A binder for this site on a bacterial MmcQ/YjbR family DNA-binding protein must deal with two kinds of chemistry at once. The largely helical surface is rich in glutamate and aspartate, with leucines and phenylalanines set among them. Covering nonpolar groups is generally favorable, but burying a neighboring carboxylate without a partner is costly. The binder is a nanobody, and its structures and changes in binding all come from computer predictions, with nothing measured.

Target sequence: MLGFLCSLEKVGSSKSLIHPTMPKKVDQLARVRKICFSLPEVTEVGAWGAPTFRIRSKMFAMYREDHHGDGRLGLWLKSTFDQQEALLEFDPIRFFKPAYVGPRGWIGLHLDKNSDEEVSFHVKEAYKLIAPRKLLEKFNI

Starting nanobody: QVQLVETGGGLVQPGGSLRLSCTASGFISGIGIGTWYRQAPGKQRELVAVILAVGDRKNYTDSVRGRFTISRDNTKNMVYLQMNSLKPEDTAVYYCNVNGADSWGQGTQVTVSS

Computed backbone of the complex, before any changes:
């Protein structure tokens, strides 16, 4: 007989388990990495002092930490001018126009104001703008 | 490529109602953002309404707030615009967009006239 049984760590079903000290801050870069690397052939490359995420050398995402303390932990994502206009006009709490790439139709997404589902959606849309069609079809993206 | 088709326009008297439909087809895996625009003769296209799928968050331009309602059906890849209390100044060709697609439908004409 082969193997050891691993201990199952029961995930609590309690909906009201709260500590006086809240859980550790979310590691936003790890969160972004998990989402970006769920897509085929994504690589991470440092550029301009920041992690960037690419497919076949083309950038679709940049992680920007803001050390000025204004709370703008952001993910810059390739987008379209029409989507940029709509998001900035109607949801400026969660989206912004990033420096340098904003004039080219990119959006900025405030990571502390967007759920994993929201971040994943916008990352996937950015990826789809630059990924080869054959790759998108192969993985049904 | 995403194809967009707008339907439901027509001629209506002031105070009337219309419901616009936007059908998205082609290379699409759900609606994350739905938008409606309109363009009156001689004017630039303007944003009318937006819906963000996560949280079902909606917003509107001031001139339609309280009269128009944007909604969506992800199972059918459709976006809707319910237009109530229509005014002559709502007369325009209405266009939808889904997920910031770089393609556009032909739009649907809304005419509010007595």
């Amino acid at each position: 007989m082969l193997g050891f049984l691993c201990s199952l760590e029961k995930v609590g079903s309690s909906k009201s388990l709260i500590h006086p000290t809240m859980p550790k801050k979310v590691d936003q870069l790890a969160r972004v990495r998990k989402i970006c690397f769920s897509l085929p052939e994504v690589t991470e490359v440092g550029a301009w002092g920041a992690p960037t995420f690419r497919i076949r050398s083309k950038m679709f995402a940049m992680y920007r930490e803001d050390h000025h303390g204004d709370g703008r932990l952001g993910l810059w994502l390739k987008s379209t001018f029409d989507q940029q206009e709509a998001l900035l006009e109607f949801d400026p709490i969660r989206f912004f126009k990033p420096a340098y790439v904003g004039p080219r139709g990119w959006i900025g997404l405030h990571l502390d104001k967007n759920s994993d589902e929201e971040v994943s959606f916008h990352v996937k849309e950015a990826y789809k703008l630059i990924a080869p069609r054959k790759l998108l079809e192969k993985f049904n993206i | 490529q995403v194809q967009l088709v707008e339907t439901g326009g027509g001629l209506v008297q002031p105070g009337g109602s219309l419901r616009l439909s936007c059908t998205a087809s082609g290379f699409i895996s759900g609606i994350g953002i739905g938008t409606w625009y309109r363009q009156a003769p001689g004017k630039q296209r303007e944003l009318v309404a937006v819906i963000l799928a996560v949280g079902d968050r909606k917003n509107y331009t001031d001139s339609v707030r309280g009269r128009f309602t944007i909604s969506r059906d992800n199972t059918k890849n459709m976006v809707y615009l319910q237009m109530n209390s229509l005014k002559p100044e709502d007369t325009a060709v209405y266009y939808c967009n889904v997920n910031g697609a770089d393609s556009w439908g032909q739009g649907t004409q809304v005419t509010v006239s007595s």

Residues are numbered sequentially along each chain, without an antibody scheme. Each mutant is made from and compared with the template, the best design up to that point.

The first mutant combines S to D at position 29, in CDR1, with N to R at position 59, in CDR2, and gives a predicted loss of binding. D29 forms a salt bridge with target K124, whereas serine only grazes target K128. R59 still lies against target F90 but lacks the asparagine's hydrogen bond to that residue's backbone. The lost bond may outweigh the new bridge, though the two mutations cannot be separated.

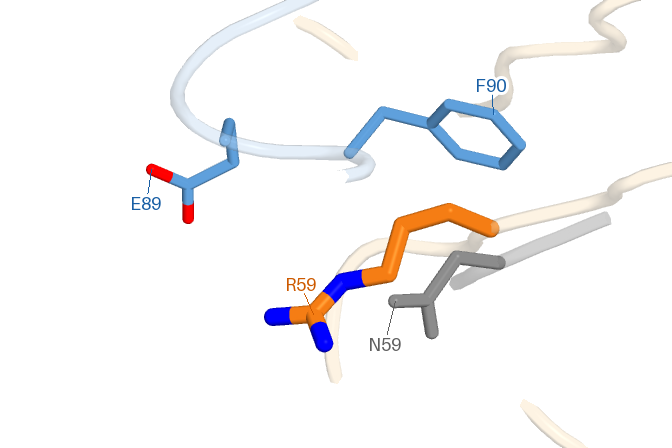
N to R at position 59 near target E89 and F90, with the old side chain gray, the new one orange and target residues blue. The close-ups each come from a single predicted structure, whose polar contacts are dashed; only those that persist from model to model count as bonds in the text.

With F to I at position 27 in CDR1 and G to D at position 100 in CDR3, the modelled interaction gets weaker. The phenylalanine rests on target L136, while the smaller isoleucine just brushes target I141. D100 trades glycine's backbone hydrogen bond to target Q83 for a bond to target T80 and touches both, and binder W104 leaves target D82. Either reduced nonpolar contact or an added carboxylate near an acidic surface could be responsible.

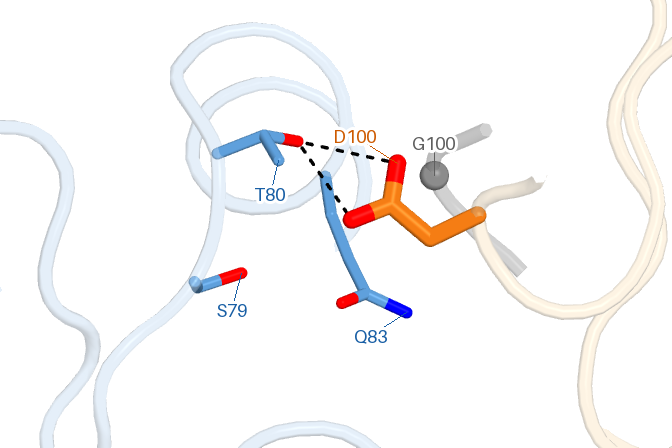
G to D at position 100, with target S79, T80 and Q83.

Changing G to L at position 32 in CDR1 makes the nanobody far less likely to bind, by the model. The glycine makes only glancing contact with target F121, and the mutant cannot be placed reliably on the target. The loop may need glycine's small size or backbone freedom, but there are no dependable new contacts to confirm this.

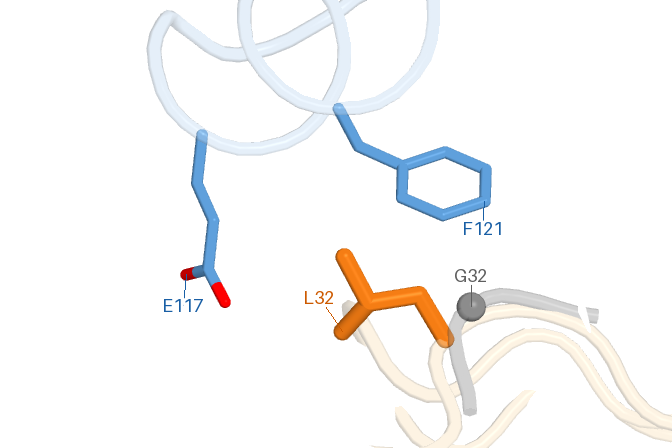
G to L at position 32, with target E117 and F121.

On its own, S to K at position 29 is predicted to boost binding. In place of serine's faint contact with target K128, lysine lies along target N140 and I141 and hydrogen bonds to N140, probably helped by its long aliphatic stem and polar tip. Elsewhere, binder V54 gains target F121, binder I33 loses target L87, and the backbone hydrogen bond to target Q83 passes from binder G100 to N99. This mutant becomes the template.

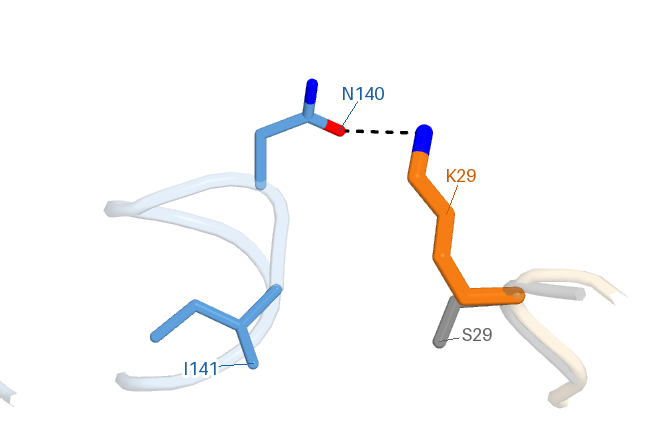
S to K at position 29 beside target N140 and I141, with the old binder laid onto the new pose.

The mutant carrying N to V at position 97, in CDR3, is expected to be a stronger binder. Asparagine has no stable target contact, valine only skims target D82, and binder N99 loses its backbone bond to target Q83, so the contacts do not explain the gain. A β-branched residue may better support the base of the loop. V97 joins K29 in the template.

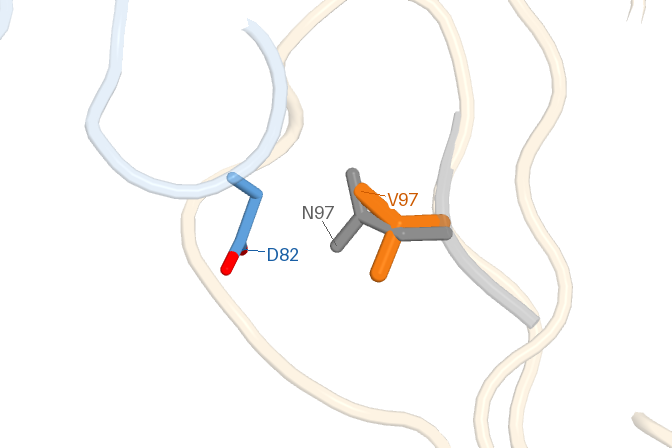
N to V at position 97, with target D82.

In CDR2, V to Y at position 54 is predicted to diminish binding. Valine sits against target E117, E118 and F121, whereas tyrosine keeps the glutamates and loses the phenylalanine. The large ring seems to fit this stretch of helix less well than a compact aliphatic group.

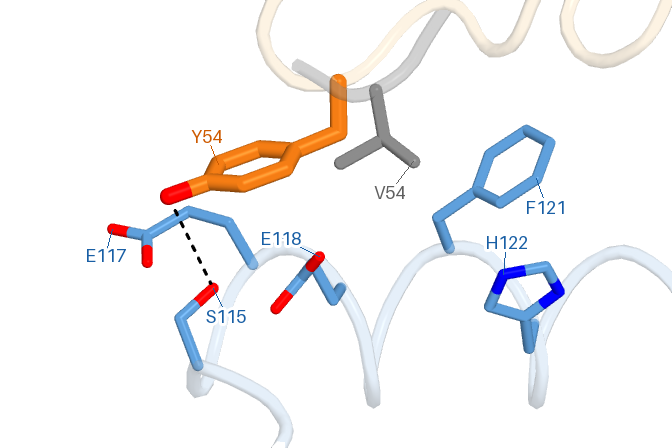
V to Y at position 54, with target S115, E117, E118, F121 and H122.

Mutating N to W at position 59 brings a large predicted loss. Tryptophan contacts both E89 and F90 of the target, but its hydrogen bond goes to the backbone of E89 instead of F90. Since the arginine tried earlier also gives up the F90 bond, the short amide's geometry plausibly matters more here than added surface.

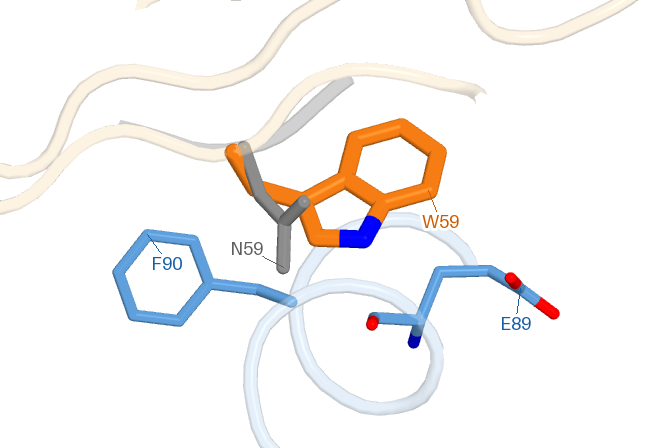
N to W at position 59, with target E89 and F90.

Pairing V to L at position 54 with R to L at position 57, both in CDR2, leaves predicted binding about the same. L54 keeps valine's partners, and binder L52 gains target F121. L57 has no lasting contact, so the arginine's salt bridge to target E118 disappears along with its close approach to the like-charged target R94. Attraction and repulsion may roughly cancel, and the template is kept.

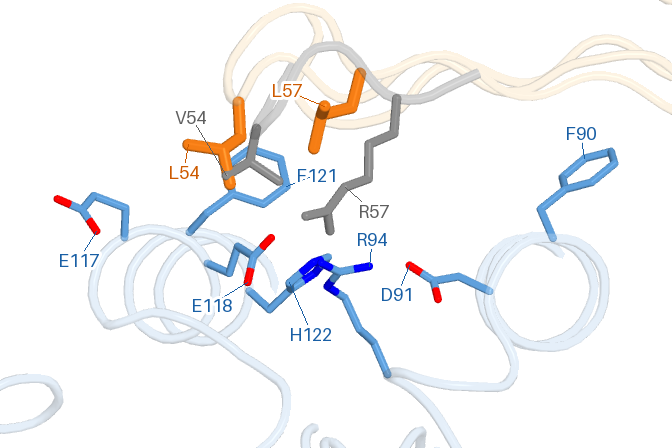
V to L at position 54 and R to L at position 57, with target residues including R94, E117, E118 and F121.

When V to I at position 50 accompanies V to I at position 54, the modelled interaction gets stronger. In CDR2, I50 adds target A86 to its contact with F90, while I54 retains target E117, E118 and F121. Binder L52 also reaches target F121, binder N99 meets target Q83, and binder W104 hydrogen bonds to target D82. An extra carbon at each site may fill space while preserving β-branching, although neither mutation can be credited alone. Both enter the template.

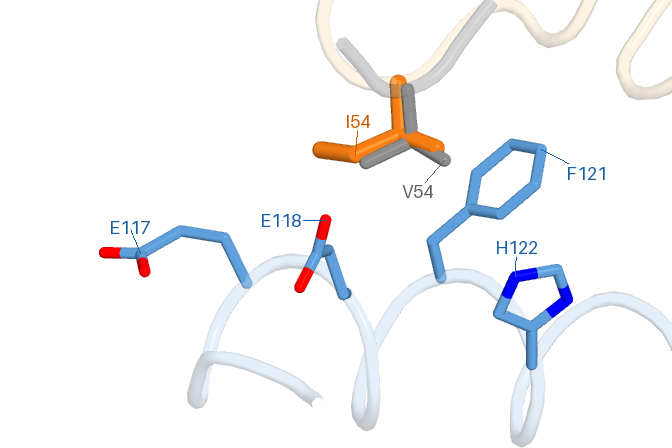
V to I at position 54, with target E117, E118, F121 and H122.

In CDR1, T to I at position 35 yields no appreciable predicted change. Isoleucine presses on target Q83 and A86, which threonine scarcely reaches, and binder Y37 gains contact with target D82. Binder L52 loses target F121, however, which may offset these additions. The template retains threonine.

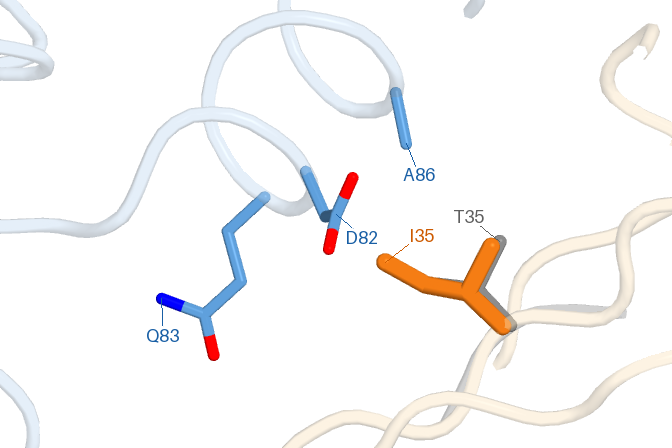
T to I at position 35, with target D82, Q83 and A86.

A mutant with A to P at position 53, in CDR2, is about as likely to bind as the template, by the model. Both small residues rest on target F121. Binder L52 shifts from target L87 and F121 to D91, and binder Y37 loses its hydrogen bond to target E85. Proline appears to be accommodated without benefit and is not carried forward.

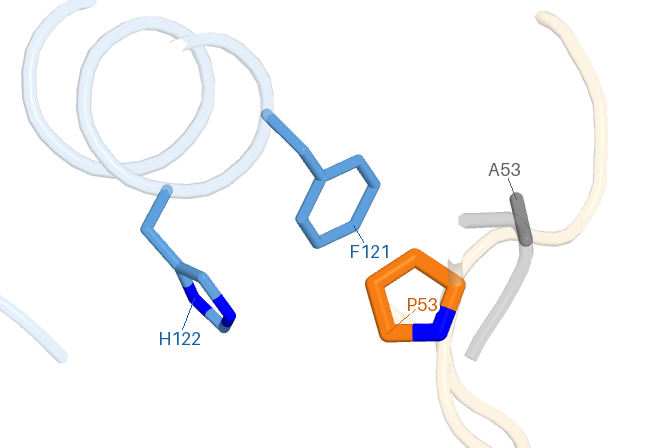
A to P at position 53, with target F121 and H122.

Together, A to R at position 53 and I to L at position 54 are predicted to diminish binding sharply. Neither new residue holds a target contact, so both lose F121, and position 54 also loses E117 and E118. Binder R45 forfeits its salt bridges to target D82 and E85, and binder L52 leaves target L87. Because leucine at 54 is tolerated in an earlier pairing, the bulky, charged arginine is the likelier cause, though it is not tested alone.

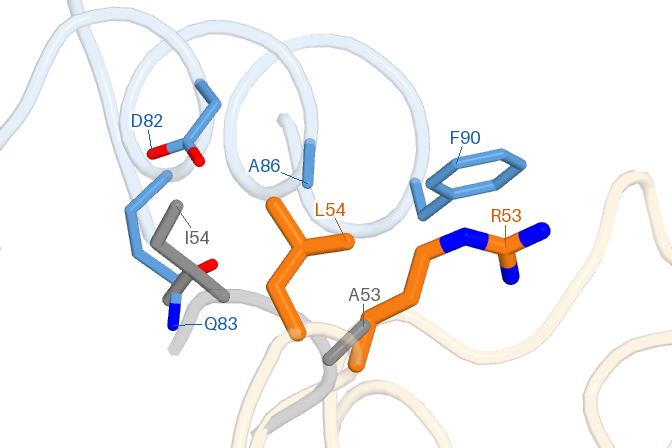
A to R at position 53 and I to L at position 54, with target D82, Q83, A86 and F90 and the old binder laid onto the new pose.

The single mutation I to M at position 54 is expected to make a weaker binder. Methionine touches the same target residues as isoleucine, but hydrogen bonds from binder Y37 to target E85 and from binder W104 to target D82 are lost. The longer, flexible chain may seat the nanobody differently, with effects that reach the framework.

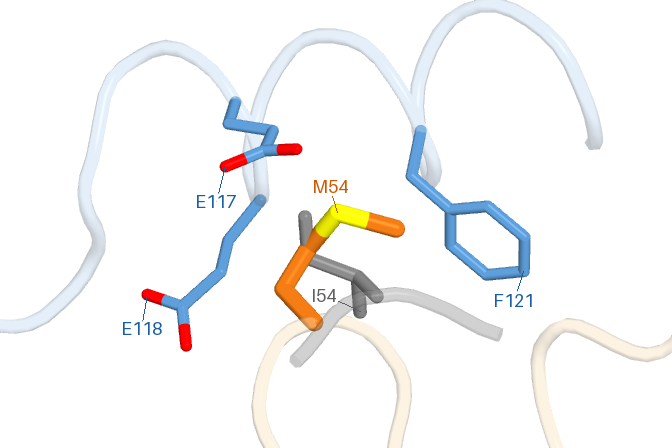
I to M at position 54, with target E117, E118 and F121.

Reverting I to V at position 54 and V to N at position 97 produces a large predicted loss. V54 keeps isoleucine's partners, while N97 gives up light contacts with target D82 and Q83. Binder Y37 and R45 lose their polar links to target E85, and binder L52 loses target F121. The result agrees with the earlier gain from V97 and suggests that one or both positions act indirectly, by supporting other contacts.

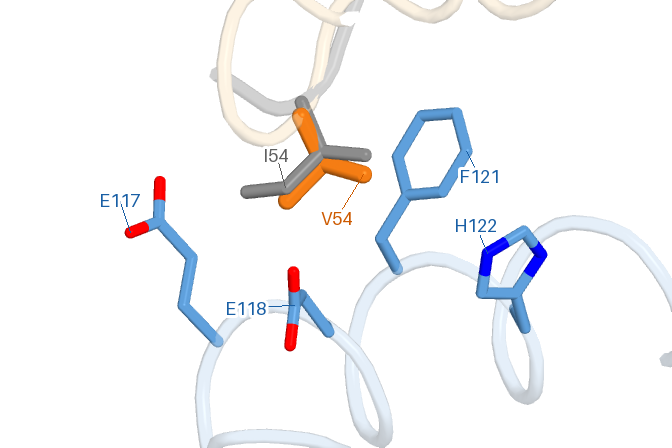
I to V at position 54, with target E117, E118, F121 and H122.

With K to H at position 29 and R to Y at position 57, the modelled interaction is essentially unchanged in strength. Histidine keeps target I141 but not N140. Tyrosine exchanges the arginine's contacts with target R94 and E118 for contact with D91 and a hydrogen bond to the F90 backbone, while binder L52 loses target L87 and F121. These changes may balance, and neither mutation is adopted.

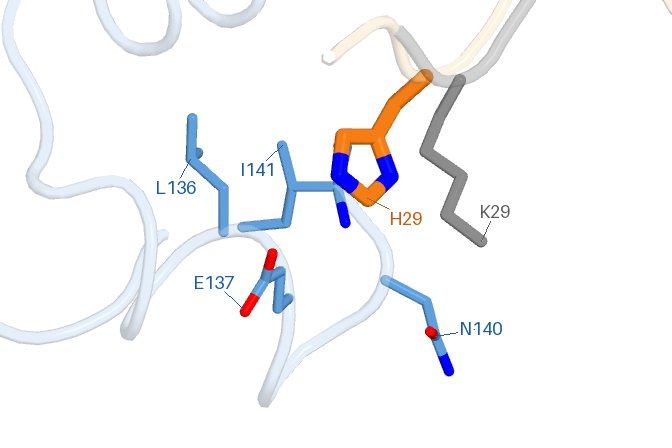
K to H at position 29, with target L136, E137, N140 and I141.

The best design overall carries S to K at position 29, V to I at positions 50 and 54, and N to V at position 97. It is expected to be a much stronger binder than the starting nanobody, and its interface is predicted with confidence.

Final nanobody: QVQLVETGGGLVQPGGSLRLSCTASGFIKGIGIGTWYRQAPGKQRELVAIILAIGDRKNYTDSVRGRFTISRDNTKNMVYLQMNSLKPEDTAVYYCVVNGADSWGQGTQVTVSS

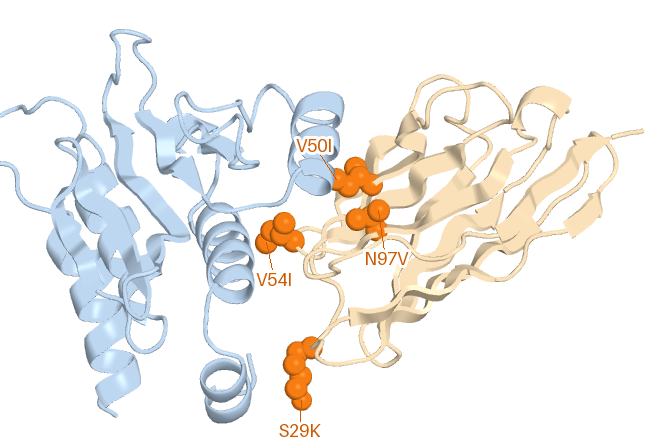
The final complex, with the target pale blue, the binder pale orange and side chains that differ from the start as orange spheres.

The predictions favor a binder that covers this target's nonpolar residues with compact aliphatic side chains. Binder L47 and I50 lie over target A86 and F90, while binder L52, A53 and I54 gather around target F121. In CDR1, F27 rests on target R133, L136 and E137, and a long lysine at 29 reaches target N140 and I141. The acidic residues receive polar partners: framework Y37, R45 and W104 serve the target's D82 and E85 patch, and binder N99 bonds to target E125. The model also prefers asparagine at 59, bonded to the backbone of target F90, and valine at 97 despite its minimal contact.

Binder positions 35 and 57 appear more permissive, although 57 is varied only in pairs. The predictions argue against leucine in place of G32, tyrosine or methionine at 54, bulky replacements for N59, and probably a large charged residue at 53. Overall, they favor modest additions of nonpolar volume that leave the surrounding hydrogen bonds and framework salt bridges intact.